The binder covered a mostly helical surface on a PhoU domain-containing protein from Paracoccaceae. Two stretches of the target chain lay together there, presenting leucines, valines, alanines, a methionine and a tryptophan among polar and charged side chains.

Target sequence: MAQIEQFRCDEPVRLDPDRIVVLYAELGQVAAERVISAAMEDLAVHMLAIQVALKEGQPEVFDQAAREMEHLARQVGLSLLARIARDLRGCVARADKVGQAAVLARLVRIADRSLTAVWDMADIGG

The starting design, an 88-residue helical minibinder: DFLAEQIKRLVNIFHRFRAAAEALAAGRIEAGRAELRRLLREAQDIERKLEEHRARAEAEGNEPEDDREITNFQLNLARILIRMVRAQ

Computed backbone of the complex, before any changes:
Amino acid sequence: MAQIEQFRCDEPVRLDPDRIVVLYAELGQVAAERVISAAMEDLAVHMLAIQVALKEGQPEVFDQAAREMEHLARQVGLSLLARIARDLRGCVARADKVGQAAVLARLVRIADRSLTAVWDMADIGG
Amino acid sequence: DFLAEQIKRLVNIFHRFRAAAEALAAGRIEAGRAELRRLLREAQDIERKLEEHRARAEAEGNEPEDDREITNFQLNLARILIRMVRAQ
């Protein structure tokens, strides 16, 4: 695939457009939009659960939510988001509070950009 | 905690939005539309409260970076929800 998303020196925030095009082709517009909407909702819910679990000091709840975020991100082609979620899990496991705060801020920023990217792709069809 | 409270409200609205869309698809139009109107008002209230919260935090100048990013994330979600509800 020629567009190996070209990790272009800056932090890539990319949804894999080929995955979205295939989804539309296989399911049709209505079903594909439903799947995309559900993915946006699940991403948002997992991201919110991570934030609450960390603020409330619930490491087991956090780890479950972070694993779910990582899994969803991989399935929809958001590889950077998945890596950051894994990095955050590592920070929490090592009790690295400085790293945790920095990685959480990064996770939130990349999740926000990912939601925007998914929304923009859904608008392309309409 | 204000941010945690708004998170819980947003999660509830996402679940209710999915249920309202299913009601519309099943032909329960009046019930679905009534719920969407309620969700719109709730999402707009959340947006307003988050905007006020952000303005206060900016004026004080002491907000941790992660709390600022969390506020911005929730605002984006509230605005996305408003657009999703209006598109129905």
């Amino acid at each position: 695939m020629a567009q190996i998303e070209q990790f272009r020196c800056d932090e890539p925030v990319r949804l894999d457009p080929d995955r979205i095009v295939v989804l539309y082709a296989e399911l049709g517009q209505v079903a594909a939009e439903r799947v995309i909407s559900a993915a946006m909702e699940d991403l948002a819910v997992h991201m919110l659960a991570i934030q609450v679990a960390l603020k409330e000091g619930q490491p087991e709840v956090f780890d479950q939510a972070a694993r779910e975020m990582e899994h969803l991100a991989r399935q929809v082609g958001l590889s950077l988001l998945a890596r950051i979620a894994r990095d955050l899990r590592g920070c929490v496991a090592r009790a690295d509070k400085v790293g945790q705060a920095a990685v959480l801020a990064r996770l939130v920023r990349i999740a926000d950009r990912s939601l925007t990217a998914v929304w923009d792709m859904a608008d392309i069809g309409g | 905690d204000f941010l945690a409270e708004q998170i819980k409200r947003l999660v509830n609205i996402f679940h209710r939005f999915r249920a309202a869309a299913e009601a519309l698809a099943a032909g329960r139009i009046e019930a679905g539309r009534a719920e969407l109107r309620r969700l719109l008002r709730e999402a707009q209230d959340i947006e307003r409260k988050l905007e006020e919260h952000r303005a206060r935090a900016e004026a004080e100048g002491n907000e941790p970076e992660d709390d600022r990013e969390i506020t911005n994330f929730q605002l984006n979600l509230a605005r996305i929800l408003i657009r999703m509800v209006r598109a129905q």

All structures and outcomes here are computed predictions, and none has been checked by experiment. Each variant made one substitution in the working design, meaning the best design up to that point, and was compared with it. Substitutions always refer to the binder.

## Variant 1: E69W

E69W, in the binder's third helix, was predicted to be affinity-lowering. It exchanged a negatively charged glutamate for a bulky aromatic tryptophan. Neither the starting design nor the variant could be placed reliably on the target, so there were no contacts to explain the result.

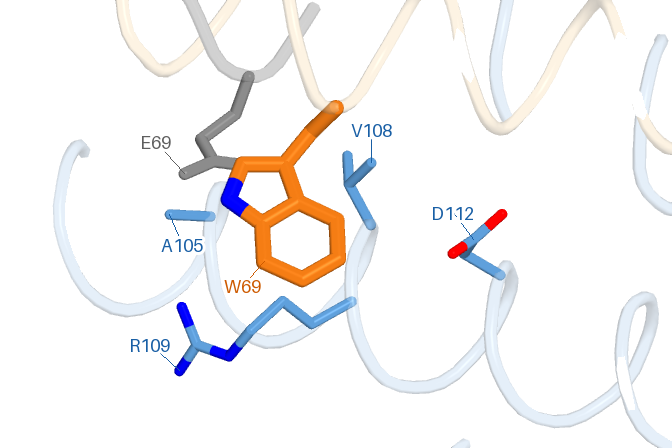
E69W with target residues A105, V108, R109 and D112, showing the old side chain in gray, the new one in orange and the target's residues in blue. The close-ups each come from a single predicted structure, whose polar contacts are dashed; the description keeps to bonds found in a majority of the models.

## Variant 2: F73N

Modelled binding after F73N was worse than that of the starting design. A large nonpolar ring on the third helix became a small polar amide. Losing hydrophobic surface may have mattered, but with both poses uncertain, that remained a guess.

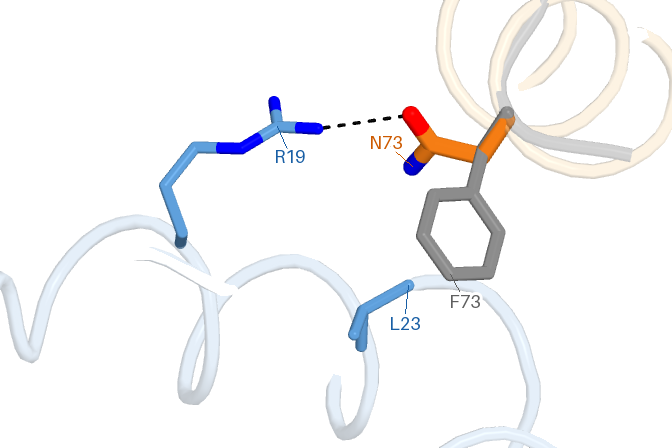
F73N with target residues R19 and L23, the old binder superimposed on the new pose.

## Variant 3: F14A

The F14A variant lost predicted affinity. This substitution cut a phenylalanine on the first helix back to a methyl group. Again there was no dependable pose to interpret, and the starting sequence remained the working design.

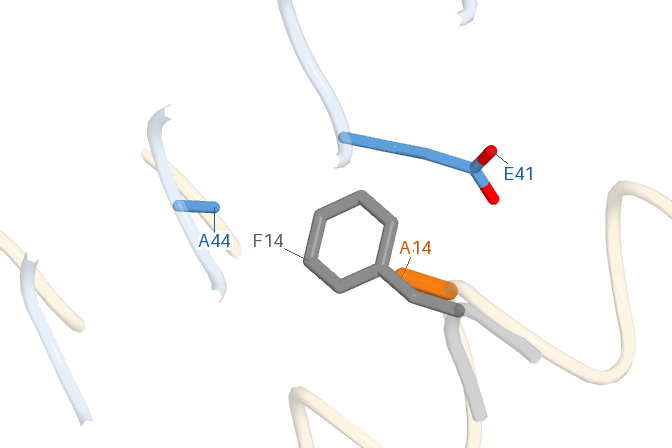
F14A with target residues E41 and A44.

## Variant 4: D66A

Against the working design, D66A won on computed affinity. The binder now had a well-defined pose, with A66 on its third helix resting against target L104 and A105. Aspartate is costly to strip of water beside nonpolar side chains, so alanine probably suited this patch better. D66A was carried forward.

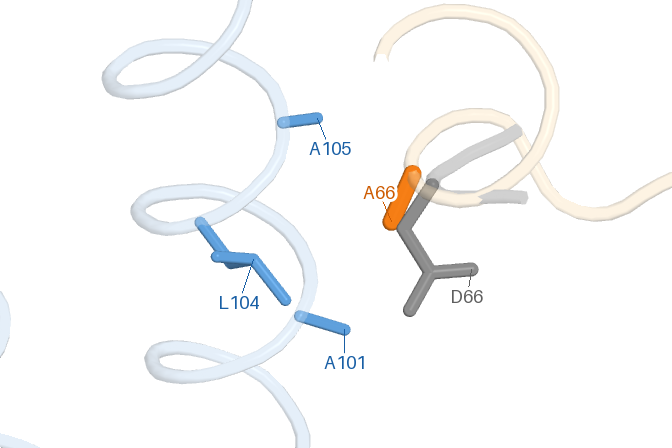
D66A with target residues A101, L104 and A105.

## Variant 5: A43L

Carrying A43L, the binder was predicted to hold the target more strongly than the working design did. Position 43 lay on the second helix, where neither alanine nor leucine kept in contact with the target. Elsewhere, binder I80 came to rest against target L115. The leucine may have acted indirectly by settling the binder's helices, though the contacts did not establish this. A43L joined D66A in the working design.

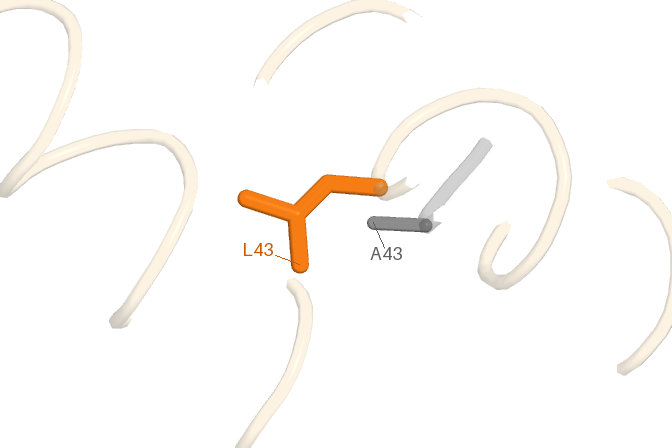
A43L, with no target residue near enough to be drawn.

## Variant 6: E69L

E69L was classed as strongly affinity-lowering in the prediction. Binder E69 had lain against target V108 and R109, forming a salt bridge with the arginine. Leucine touched target A105 and R109 but had no charge to offer.

The pose also shifted. Binder I7 reached target V52, binder K8 paired with target E56, and binder F14 traded target M40 for V45. Binder E65 and A66 lost touch with target A105 and L104, respectively. The new contacts apparently could not make up for the broken salt bridge and the other losses.

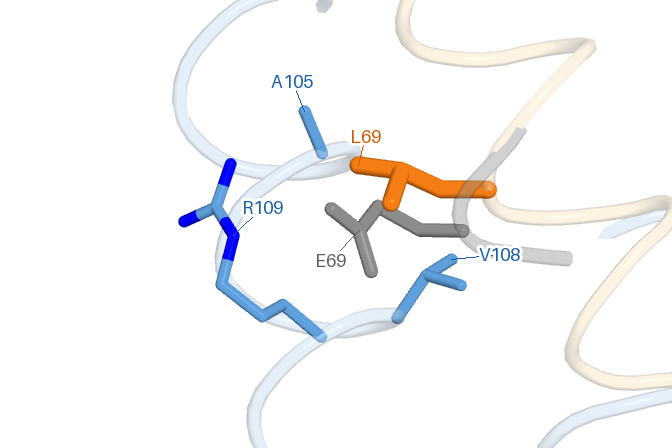
E69L with target residues A105, V108 and R109.

## Variant 7: I70V

After I70V, predicted binding was worse than that of the working design. On the third helix, both isoleucine and valine sat against target Q51 and V108. Valine is one carbon smaller, so it may have filled the space between the same partners less snugly. I70 stayed.

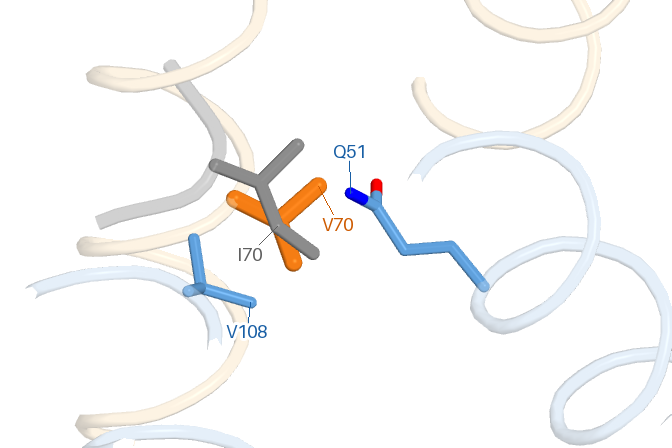
I70V with target residues Q51 and V108.

## Variant 8: E69M

The E69M variant lost a great deal of computed affinity. Methionine preserved the packing against target V108 and R109, but not the salt bridge. Binder A66 also parted from target A105, and binder N76 lost its hydrogen bond to the backbone of target D112. As with leucine, nonpolar contact seemed a poor replacement for the charge.

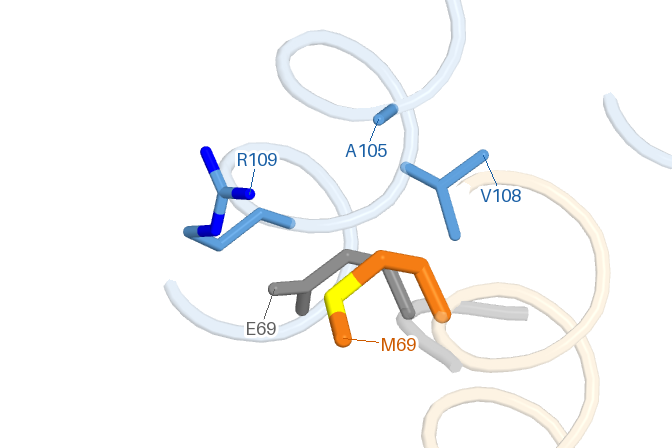
E69M with target residues A105, V108 and R109.

## Variant 9: E69K

Against the working design, E69K lost heavily on predicted affinity. Where glutamate had paired with target R109, lysine brought a positive charge, and the binder could no longer be positioned with confidence. Repulsion from the arginine was a plausible cause. Every replacement tried here had removed the negative charge and fared worse, and E69 was retained.

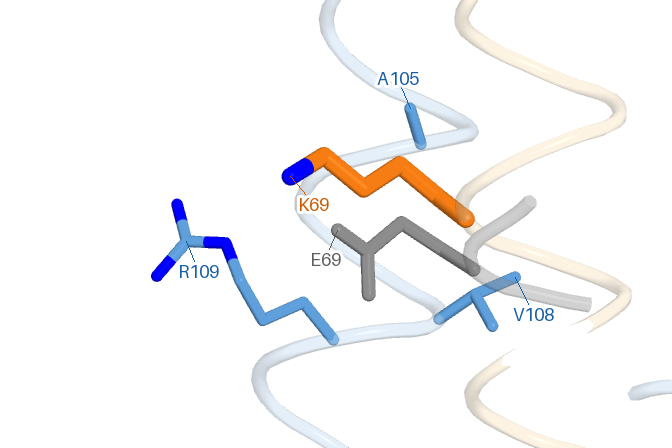
E69K with target residues A105, V108 and R109.

## Variant 10: I7A

With I7A, the binder formed a far stronger modelled interaction than the working design. Isoleucine on the first helix had touched target M47 and L48, whereas alanine reached only L48. Nearby, the backbone of binder L3 gained a hydrogen bond to target Q51, and binder K8 met target V52 and formed a salt bridge with target E56.

Some contacts went the other way: binder F14 left target M40, binder L77 left target L115, and binder N76 lost its bond to the backbone of target D112. The smaller side chain probably let the first helix seat more favorably. I7A was carried forward with D66A and A43L.

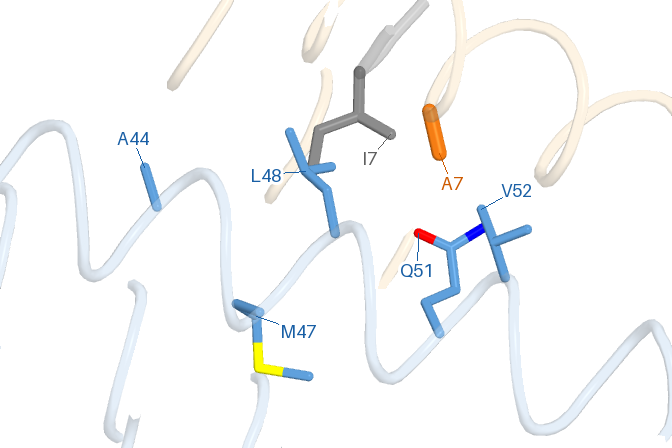
I7A with target residues A44, M47, L48, Q51 and V52.

## Variant 11: K8G

K8G was predicted to be affinity-preserving. Glycine gave up the first-helix lysine's contact with target V52 and its salt bridge to target E56, and binder D1 lost its salt bridge to target K55. These charge pairs may have contributed little, as is common where water competes for them. Without an improvement, the substitution was not kept.

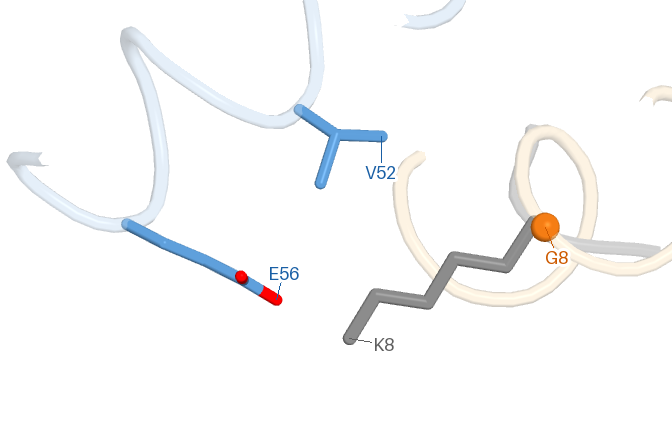
K8G with target residues V52 and E56.

## Variant 12: E65M

Computed binding after E65M was on par with that of the working design. Glutamate on the third helix had touched target A105 and paired with target R109, while methionine only grazed A105. Binder E69 was still available to the arginine, which may explain why this salt bridge was dispensable. The working design was unchanged.

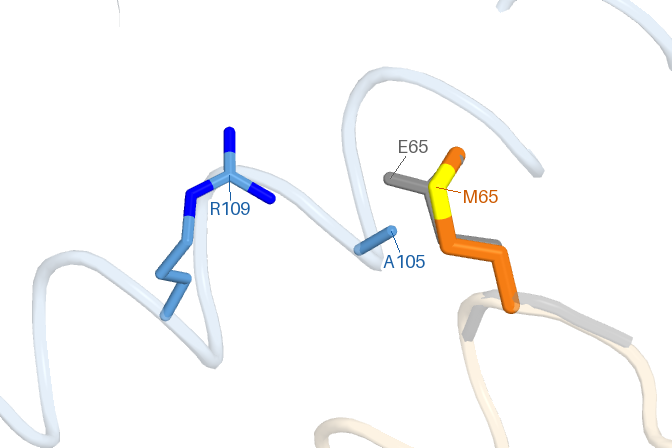
E65M with target residues A105 and R109.

## Variant 13: L3K

The L3K variant kept its predicted affinity. This residue near the start of the first helix hydrogen-bonded to target Q51 through its backbone, both before and after. A backbone bond need not depend on the side chain, which fitted the tolerance for such a different residue. L3 stayed.

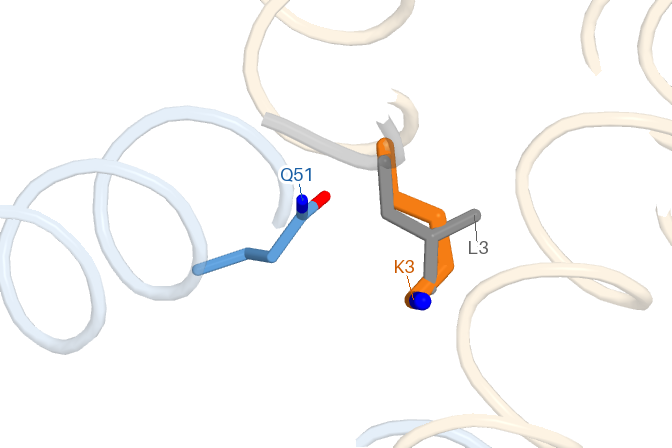
L3K with target residue Q51.

## Variant 14: V11I

V11I tied with the working design on modelled affinity. Valine on the first helix lay against target V45 and L48, and isoleucine kept both while extending to A49. There seemed to be room for the extra carbon but little reward for it, and V11 was retained.

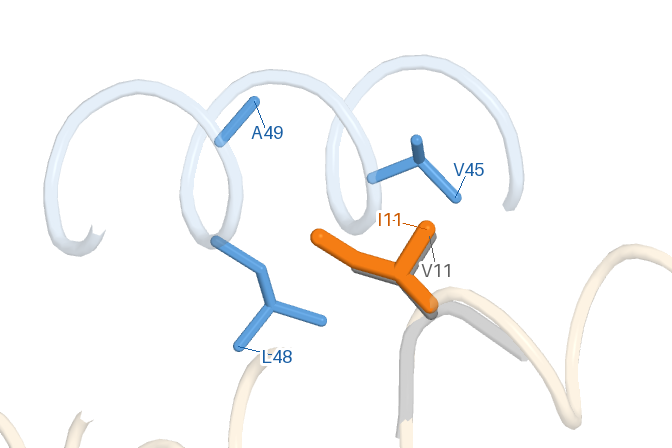
V11I with target residues V45, L48 and A49.

## Variant 15: D1S

Carrying D1S, the binder was expected to match the working design in binding strength. At the binder's N-terminal tip, serine still touched target K55 but lost the aspartate's salt bridge to it, while binder A4 gained contact with that lysine. A charge pair on a chain end may be too mobile to add much. D1S was not adopted.

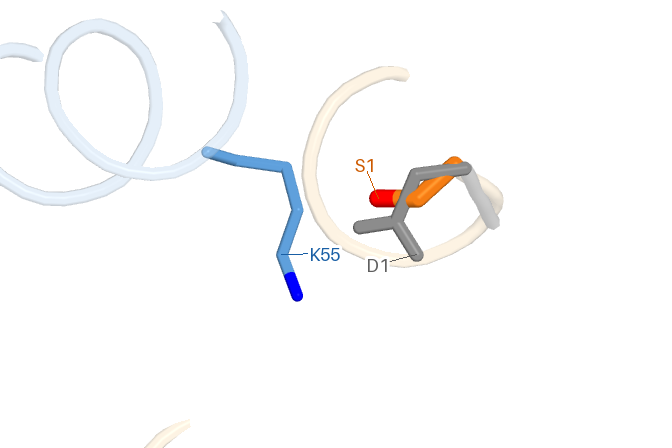
D1S with target residue K55.

## Variant 16: R18K

The prediction classed R18K as affinity-preserving. Arginine on the first helix had formed salt bridges with target E41 and D42 and a hydrogen bond to the backbone of target A38. Lysine kept the charge but found no lasting partner. The contacts did not explain why this cost so little, and R18 stayed.

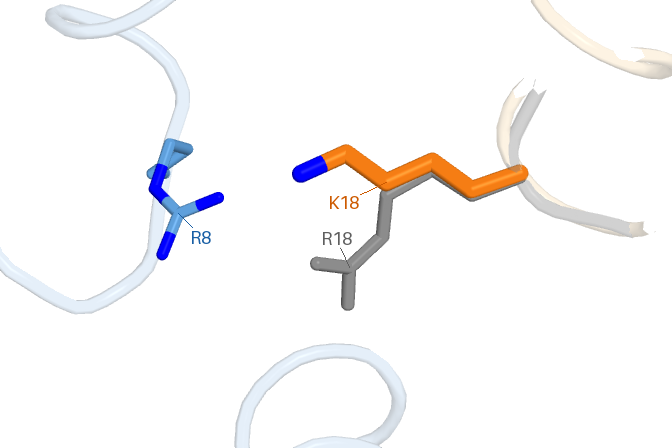
R18K with target residue R8, the old binder superimposed on the new pose.

## Variant 17: M84I

Predicted binding after M84I was about level with that of the working design. Late in the third helix, methionine had leaned on target E41, whereas isoleucine just brushed target W119. This position probably bore little of the load, and the substitution was left aside.

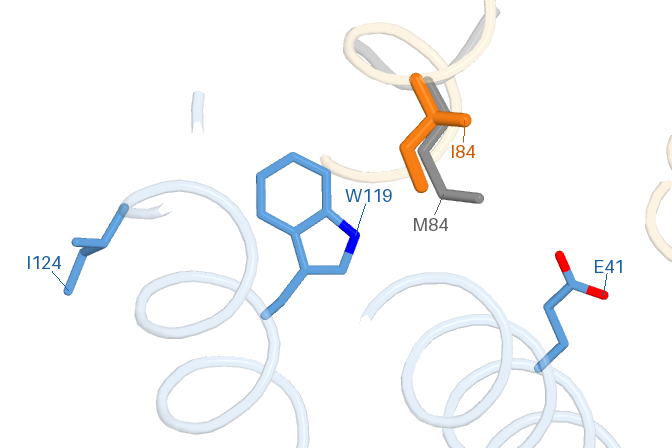
M84I with target residues E41, W119 and I124.

## Variant 18: A66V

The A66V variant held on to its computed affinity. Valine met target L104 and A105 as alanine had, although binder E69 lost contact with A105. Taken with the earlier result for aspartate, this suggested that being compact and nonpolar mattered more here than exact size. A66 remained.

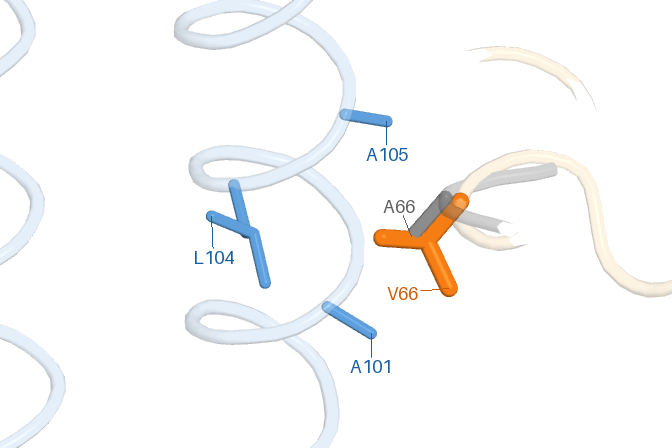
A66V with target residues A101, L104 and A105.

## Variant 19: I70M

Against the working design, I70M tied on predicted affinity. Methionine kept the contacts with target Q51 and V108 and added M47. Binder D67 gained a salt bridge to target K55, and binder Q74 reached target L48. In exchange, binder L3 lost its backbone bond to target Q51, and binder F14 left target L48. Gains and losses may have cancelled, and I70 was kept.

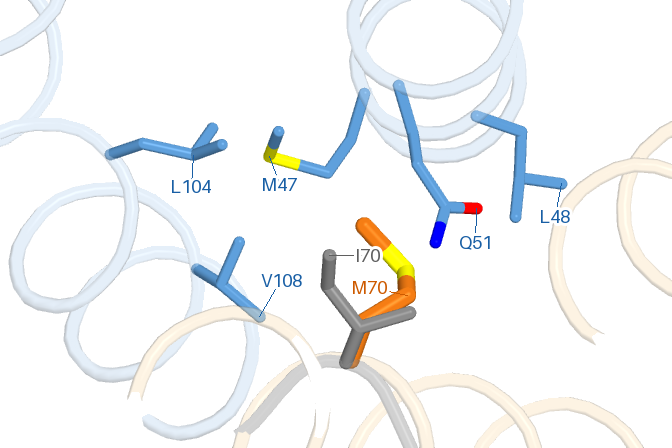
I70M with target residues M47, L48, Q51, L104 and V108.

## The final design

The best design overall was variant 10, which combined D66A, A43L and I7A. It had a confidently modelled interface and was predicted to bind far better than the start.

Final sequence: DFLAEQAKRLVNIFHRFRAAAEALAAGRIEAGRAELRRLLRELQDIERKLEEHRARAEAEGNEPEADREITNFQLNLARILIRMVRAQ

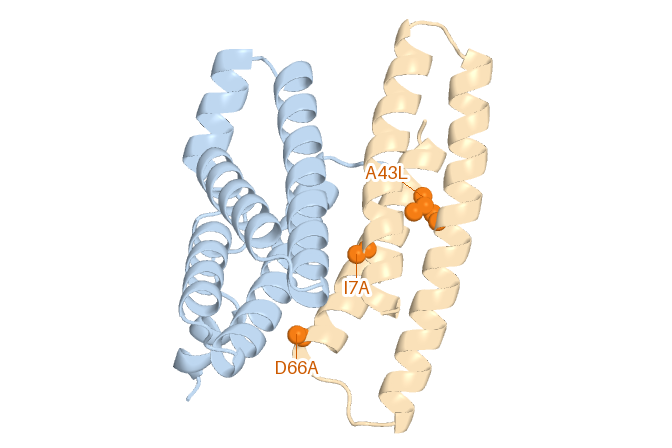
The whole final complex, with the target in pale blue, the binder in pale orange and the side chains that differ from the start as orange spheres.

## What this target wants

The predictions favored a largely nonpolar face built from the binder's first and third helices. Binder L10, V11, F14, F73 and L77 gathered around target L48, while binder F14, L77 and I80 met target W119. Binder Q74 added a hydrogen bond to target Q51, and binder N76 bonded to target D112 and T116. The aromatic rings at binder positions 14 and 73 looked worth keeping, although each was replaced only once, before the pose was clear.

The clearest preference was for glutamate at binder position 69, opposite target R109, where nonpolar and positive replacements all lowered predicted affinity. The salt bridges from binder positions 1, 8, 18 and 65 could each be given up with little change.

Elsewhere on the binder, the predictions favored side chains sized to their surroundings: alanine over isoleucine at 7, a compact nonpolar residue at 66, and isoleucine or methionine over valine at 70. Leucine at 43 helped from outside the interface. They argued against crowding target M47 and L48 from position 7, placing an aspartate against target L104 and A105, and above all removing the negative charge at position 69.